Reading the interface between a nanobody and a ribonuclease P protein

The starting design is a 126-residue nanobody against the ribonuclease P protein component of an unclassified Spirochaetota bacterium. It sits with its CDR3 loop across a patch of target strands and the end of a neighbouring helix, with CDR1 touching the edge. All structures and binding effects here are computed predictions, and experiments might show something different.

Target sequence: MKRVYSLKGKKSYSKVFVKGRKKKGKGVVVFVLKDNTIEETDNQGNIKKIKVGISISKKIGKANKRNLLKRRVRSICHELLNDMNDGLSVIVKPYPESLYMSYSELKSDIEGLFRYTGVINEKS

Starting nanobody: QVQLVESGGGLVQAGGSLRLSCAVSGRIQSIYYIGWFRQAPGKEREFVATIRWGDGSTLYADSVKGRFTISRDTAKNMVFLQMNSLKIEDTALYYCAVSRLNFDEPSVSPAEYDYWGQGTQVTVSS

Computed backbone of the complex, before any changes:
């Protein structure tokens, strides 16, 4: 996932946690904030006006497991990026249960939450 | 990509009734809530009522509960606001709006609604 779509900085994460709304899944919780201030300009046309962050607590496990989980979540979000709606800041925050989920189970959980909340459109 | 057209506003005496209509077109498959908001001069938009498109469940502002009824016709892609026992303080520009965000509780904040109609004026006289 390109760095331009990554939610960056403690202030931005805090804004989403405090002002956003959340929905819990089987292995992750998703926070969504509608944010019309997201602006992207490029030389080549349309960039999606979305920011996606990943928040993994140290309580979830050892560093190597957290790094693997972060990589998997980032990959899933990258796969879904083109389907995401504009004007949103989104955080994916795994529970410890996500360590025991397969990649496809984790993707299904995240995609289902994105569809439920409207981060991506319902099946079209 | 969703268009909304309100109709049914007008002048009515206090205690009277009025029915507002909202015609919805475009990419309606992405709609979770359709709601009514109102704005009186010099005030911010305030929530009136919302209906979940999929199951018809509703939520009302306390100020209109028992007097206003929101409903939908999914075959005609329309939402209605039946306003009974109208009061002078109900005078406002009424907006229909669509939210594409879904959470366990309905969205009552104008900030969470993505598409808006032009508004229809309701004026309640004494």
């Amino acid at each position: 996932m390109k760095r331009v779509y990554s939610l960056k900085g403690k202030k931005s994460y805090s804004k989403v946690f405090v002002k956003g709304r959340k929905k819990k899944g089987k292995g992750v919780v998703v926070f969504v904030l509608k944010d019309n201030t997201i602006e992207e300009t490029d030389n080549q046309g349309n960039i999606k006006k979305i920011k996606v962050g990943i928040s993994i607590s140290k309580k979830i496990g050892k560093a190597n497991k957290r790094n693997l989980l972060k990589r998997r979540v980032r990959s899933i979000c990258h796969e879904l990026l083109n389907d995401m709606n504009d004007g949103l800041s989104v955080i994916v925050k795994p529970y410890p249960e996500s360590l025991y989920m397969s990649y496809s189970e984790l993707k299904s959980d995240i995609e289902g939450l994105f569809r439920y909340t409207g981060v991506i459109n319902e099946k079209s | 990509q969703v268009q909304l057209v309100e109709s049914g506003g007008g002048l009515v005496q206090a205690g009277g009734s009025l029915r507002l209509s909202c015609a919805v077109s475009g990419r309606i498959q992405s709609i979770y809530y359709i709601g009514w908001f109102r704005q009186a001069p010099g005030k911010e938009r305030e929530f009136v009522a919302t209906i979940r498109w999929g199951d018809g469940s509703t939520l009302y502002a306390d100020s209109v509960k028992g007097r206003f009824t929101i409903s939908r016709d999914t075959a005609k892609n329309m939402v209605f606001l039946q306003m009974n026992s109208l009061k002078i303080e109900d005078t406002a520009l009424y907006y229909c709006a669509v939210s594409r965000l879904n959470f366990d509780e309905p969205s009552v904040s104008p900030a969470e609604y993505d598409y808006w109609g032009q508004g229809t004026q309701v004026t309640v006289s004494s």

Residues are numbered sequentially along each chain, not by an antibody scheme. In CDR3, Leu101 rests on target Leu88, Phe103 lies against a surface that includes target Val32, and Asn102 pairs its backbone with that of target Thr117. Around them, the binder's Asp104, Glu112 and Asp114 form salt bridges with target Lys23, Arg21 and Lys34, respectively. Each variant is made from, and compared with, the best design so far, called the parent.

The first variant combines F103N and P106R in CDR3. Phe103 packs against target Arg21, Lys22, Val32 and Thr117, while Pro106 only grazes Arg21. Predicted affinity decreases, and the variant has no reliable binding pose. Losing the ring's nonpolar surface and losing the proline's rigidity are both plausible causes.

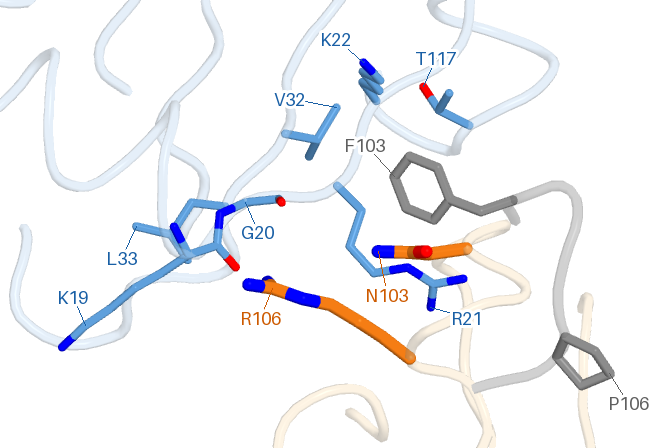
F103N and P106R overlaid on the parent's pose, with old side chains gray, new ones orange and target residues, including Arg21, Val32 and Thr117, blue. Dashes in these pictures mark polar contacts in a single prediction; a bond that most other predictions lack is treated as absent in the text.

F103I alone replaces that same ring, which lies on target Val32 and its neighbours, with a branched aliphatic group. The result is a decrease in predicted affinity, with no dependable placement on the target. Hydrophobicity alone seems insufficient, perhaps because isoleucine lacks the ring's reach and flat face.

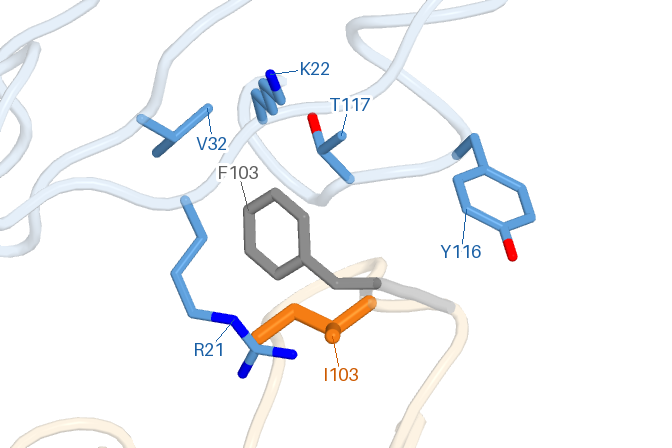
F103I overlaid on the parent's pose, near target Arg21, Lys22, Val32 and Thr117.

Next come R52Y in CDR2 and S99D in CDR3, where neither original residue keeps a steady contact with the target. Predicted affinity decreases, so the starting design remains the parent. The pose is uncertain, and the contacts do not explain the loss or say which change causes it.

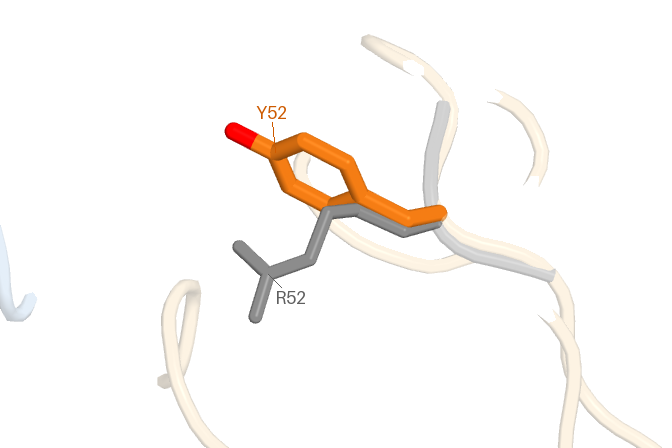
R52Y overlaid on the parent's pose, with no target residue near enough to draw.

D104K and Y113T both alter CDR3. Asp104 has a salt bridge to target Lys23 and a hydrogen bond to target Tyr116, whereas Tyr113 just brushes target Lys34. This pair decreases predicted affinity and leaves no well-defined pose. A lysine facing Lys23 would turn attraction into repulsion, although the threonine may also contribute.

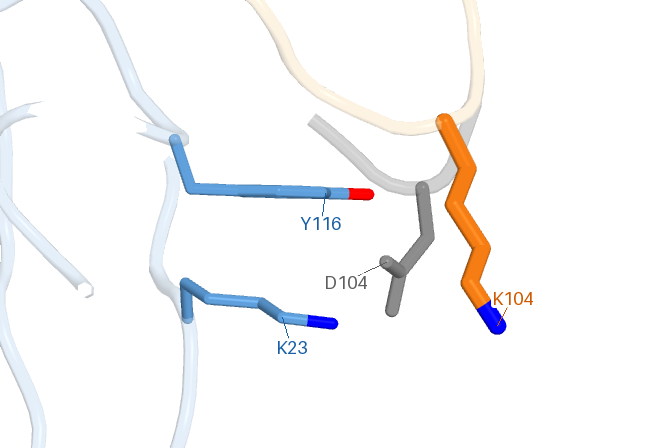
D104K beside target Lys23 and Tyr116.

I31N puts a polar amide in CDR1, in place of an isoleucine with no lasting target contact. Predicted affinity increases greatly, and this variant becomes the parent. Asn31 packs against target Glu122 and hydrogen bonds to it through both backbone and side chain, and the backbone of binder Ser30 joins in. Binder Tyr32 gives up its hydrogen bonds to Glu122 and to the backbone of target Arg115. The likely benefit is that the glutamate now sits in a cluster of donors, which suits a carboxylate better than a nearby hydrocarbon does.

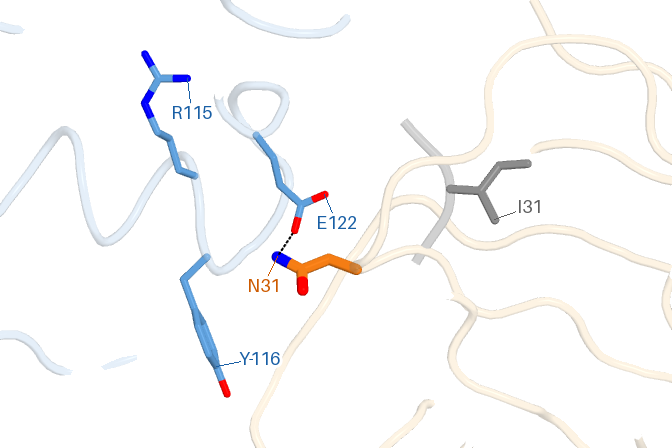
I31N near target Arg115, Tyr116 and Glu122, with the old binder overlaid on the new pose.

S99D now appears by itself on the Asn31 parent, replacing a serine that has no regular partner on the target. Predicted affinity increases, and the change is kept. Asp99 forms salt bridges with target Arg21 and Lys34, so charge complementarity is the probable reason. Elsewhere, binder Leu101 gains packing against target Lys34 and Leu88, binder Gln29 hydrogen bonds to the backbone of target Glu122, and binder Glu105 loses its backbone bond to Arg21. The earlier result with S99D could reflect either the accompanying R52Y or the absence of Asn31.

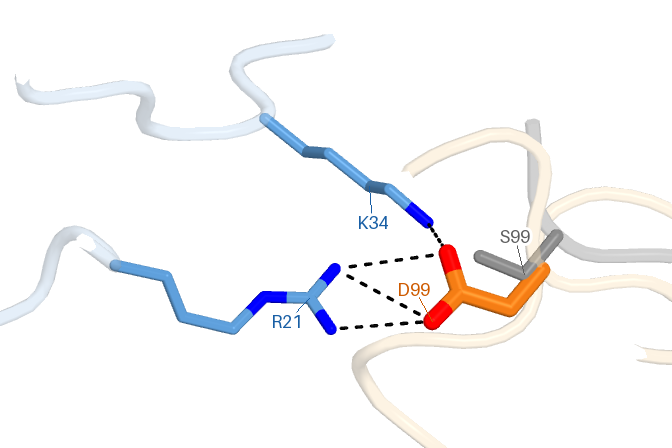
S99D with target Arg21 and Lys34.

L101F and F103H change the middle of CDR3 together. In this parent, Leu101 nestles among target Val32, Lys34, Leu88 and Gly118, and Phe103 covers target Arg21, Lys22, Lys23, Val32 and Thr117. A large decrease in predicted affinity follows, and no convincing pose emerges. Extra bulk at 101, a smaller and more polar ring at 103, or both could be responsible.

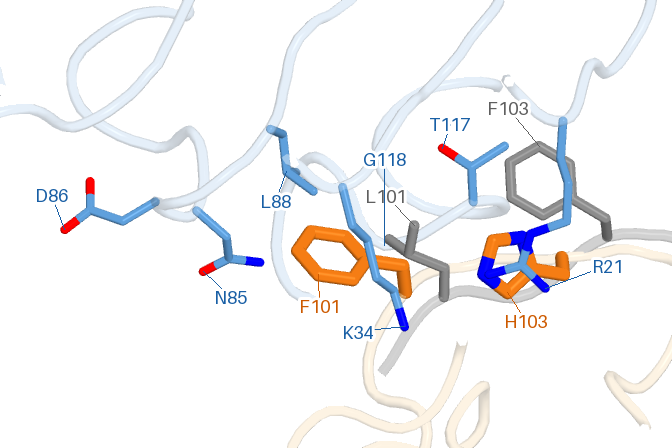
L101F and F103H overlaid on the parent's pose, near target Arg21, Lys34, Leu88 and Thr117.

L101W exchanges only the leucine, with its contacts to target Val32, Lys34, Leu88 and Gly118. Predicted affinity decreases sharply. Trp101 lies against target Thr117 and Gly118, away from the rest of the leucine's site. Binder Arg100 loses its hydrogen bond to the backbone of target Asp86, and binder Asn102 loses its bonds to the backbone of target Tyr116 and Thr117. The indole appears too large to fit, and probably pulls its neighbours out of register.

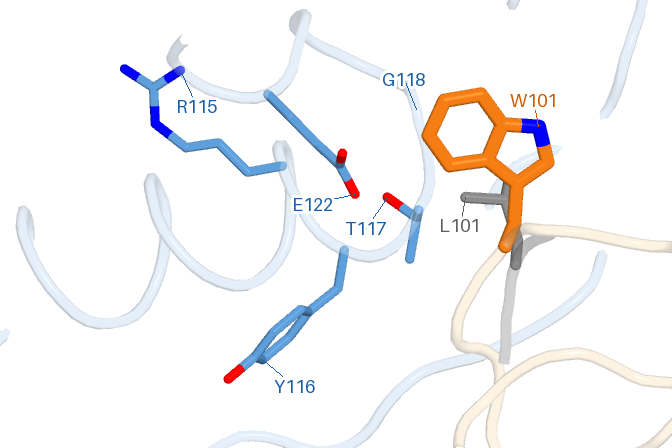
L101W near target Tyr116, Thr117 and Gly118, with the old binder overlaid on the new pose.

F103Y adds a hydroxyl to the ring that contacts target Arg21 through Lys23, Val32 and Thr117. Predicted affinity decreases by a wide margin, and the binder cannot be placed with confidence. There may be no room at the ring's tip, or the hydroxyl may be buried without a hydrogen-bond partner.

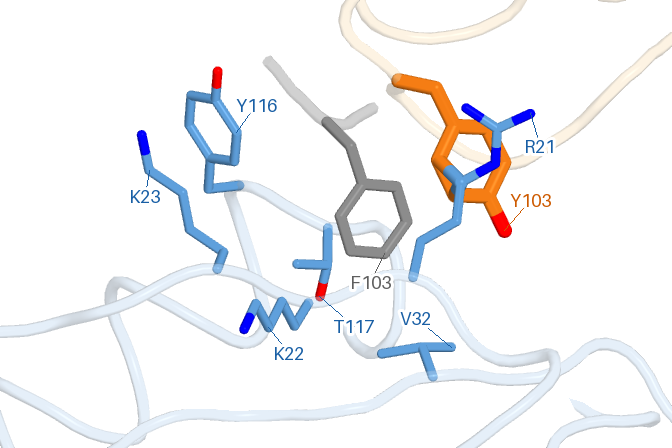
F103Y among target Arg21, Lys22, Lys23, Val32, Tyr116 and Thr117.

R100N shortens and neutralises the CDR3 residue that hydrogen bonds to the backbone of target Asp86. The outcome is a steep decrease in predicted affinity. Asn100 bonds to target Lys34 instead, and binder Leu101 comes away from target Val32 and Leu88. Arginine's long reach may act as a tether that keeps the adjacent leucine seated.

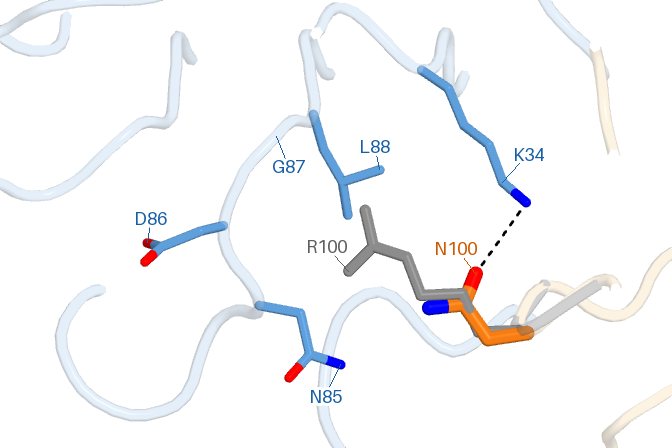
R100N with target Lys34, Asn85, Asp86 and Leu88.

L101Y places a phenol where leucine meets target Val32, Lys34, Leu88 and Gly118. Predicted affinity decreases strongly, so the parent still carries just I31N and S99D. With no trustworthy pose there are no new contacts to read, but the result agrees with a site too tight for aromatic rings.

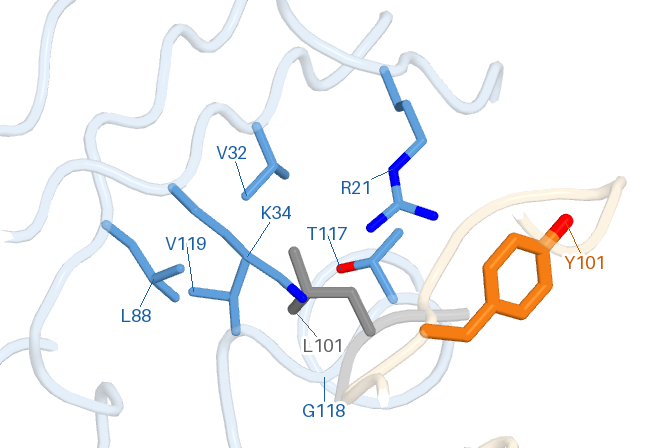
L101Y overlaid on the parent's pose, near target Val32, Lys34, Leu88 and Gly118.

Q29L in CDR1 is paired with N102H in CDR3. Gln29 touches target Asn121 and bonds to the backbone of target Glu122. Asn102 packs against target Tyr116 and hydrogen bonds to the target backbone there and at Thr117. Together the changes increase predicted affinity, and both carry forward. Leu29 keeps the Asn121 contact without the hydrogen bond, His102 preserves the asparagine's interactions, and binder Asn31 picks up a backbone bond to Glu122. Histidine may offer Tyr116 a broader face, or leucine may help CDR1 settle, but neither change is tested alone.

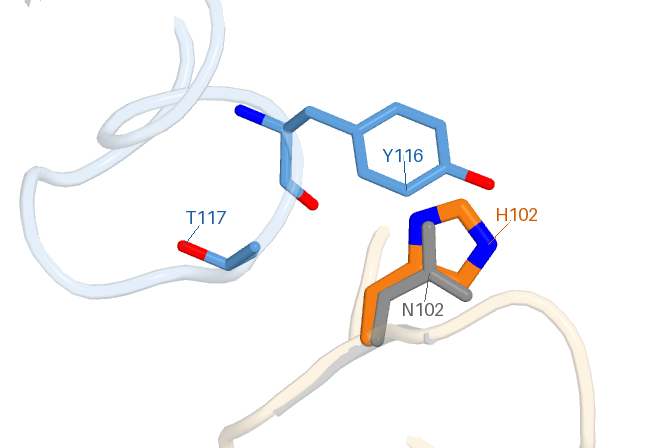
N102H against target Tyr116 and Thr117.

On this parent, F103M substitutes a flexible chain for the ring spanning target Arg21, Lys22, Lys23, Val32 and Thr117. Predicted affinity decreases markedly. Met103 still reaches Arg21, Val32 and Thr117 but misses both lysines, and new packing of binder Asp104 against Lys23 does not compensate. Taken with the other replacements, this suggests that the site favors a flat, wholly nonpolar ring of phenylalanine's size.

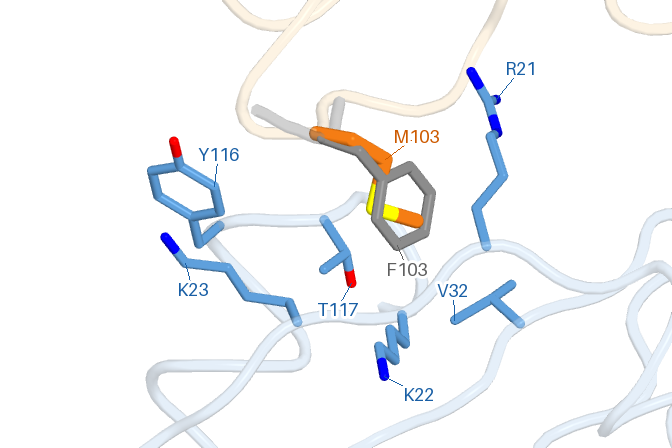
F103M with target Arg21, Lys22, Lys23, Val32 and Thr117.

L101Y is then tried with Leu29 and His102 present, where the leucine still contacts target Val32, Lys34, Leu88 and Gly118. Again there is a large decrease in predicted affinity and no settled pose. Having histidine next door apparently makes no extra room for tyrosine.

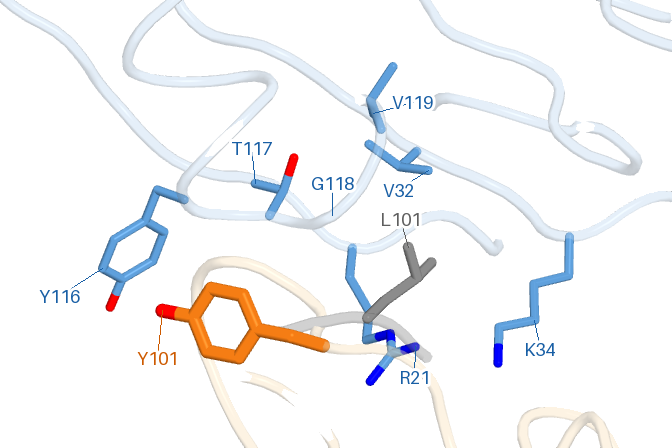
L101Y overlaid on the updated parent's pose, near target Val32, Lys34, Thr117 and Gly118.

D114Q removes the charge from a CDR3 residue that both packs against target Lys34 and forms a salt bridge with it. Predicted affinity decreases substantially. Gln114 keeps only the packing, and other binder contacts to Lys34 disappear too: the Asp99 salt bridge, the Leu101 packing and a backbone hydrogen bond from Glu112. The backbone of binder Tyr113 bonds to the lysine instead. Asp114 probably holds Lys34 where the rest of the loop can use it.

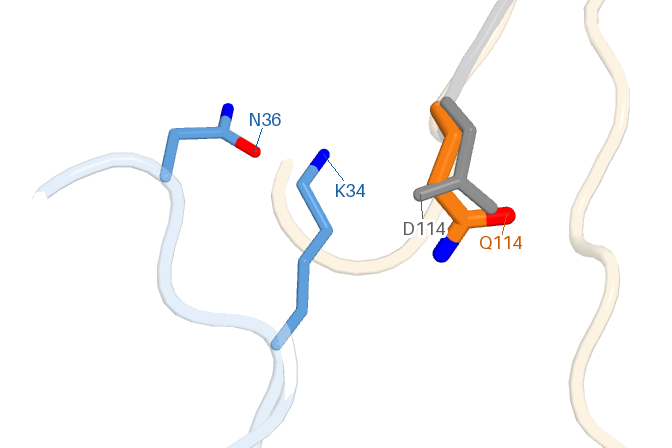
D114Q beside target Lys34 and Asn36.

D104W and E112D alter two acidic CDR3 residues. Asp104 engages target Lys23 and Tyr116, while Glu112 packs and pairs its charge with target Arg21 and bonds through its backbone to target Lys34. Predicted affinity decreases heavily, and the pose is unresolved. Tryptophan cannot replace the salt bridge to Lys23, and the shorter aspartate may struggle to reach Arg21, but their effects cannot be separated.

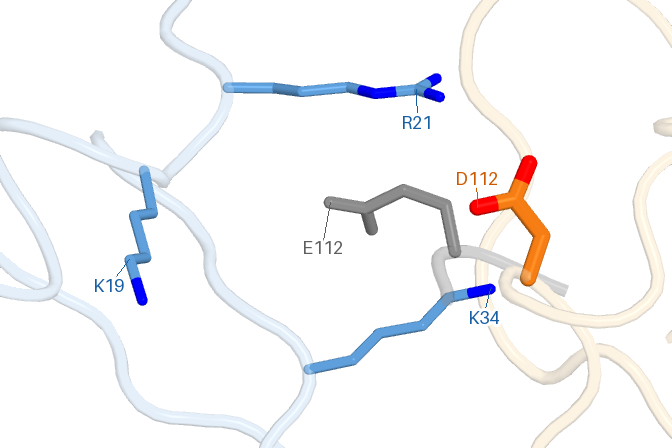
E112D with target Lys19, Arg21 and Lys34.

The best design overall carries Q29L, I31N, S99D and N102H. Its predicted affinity is far higher than that of the starting design, and its interface is modelled with confidence.

Final nanobody: QVQLVESGGGLVQAGGSLRLSCAVSGRILSNYYIGWFRQAPGKEREFVATIRWGDGSTLYADSVKGRFTISRDTAKNMVFLQMNSLKIEDTALYYCAVDRLHFDEPSVSPAEYDYWGQGTQVTVSS

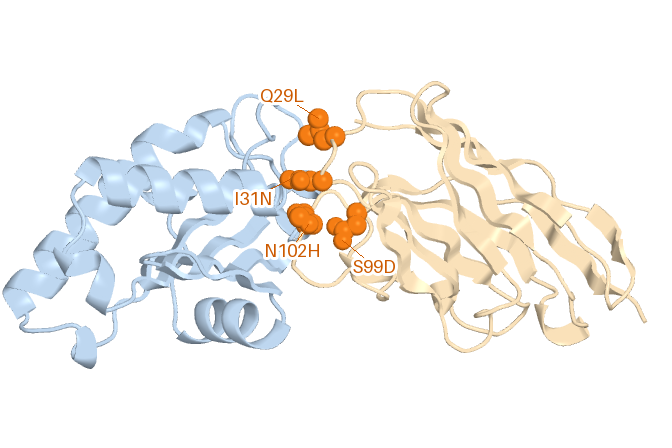
The whole final complex, with the target pale blue, the binder pale orange and the side chains that differ from the start as orange spheres.

For this target, the predictions favor a closely fitted nonpolar centre in CDR3. That means leucine at binder position 101, against target Val32 and Leu88, and phenylalanine at 103, across target Arg21 to Lys23, Val32 and Thr117. Between them, position 102 pairs with the target backbone at Tyr116 and Thr117, which asparagine and histidine both manage. Histidine is preferred in combination with leucine at binder position 29. Arginine at 100 supplies a long link to the backbone of target Asp86.

Around that centre, they favor acidic side chains facing the target's basic ones: binder Asp99 between Arg21 and Lys34, and binder Asp114 on Lys34. Binder Asp104 and Glu112 fit the same pattern, though they are changed only in pairs. In CDR1, a small hydrogen-bonding residue such as Asn31 suits target Glu122. The things to avoid in the binder are aromatic bulk at 101, smaller, flexible or more polar substitutes at 103, a short amide at 100, and loss of the negative charges that meet the target's lysines and arginine.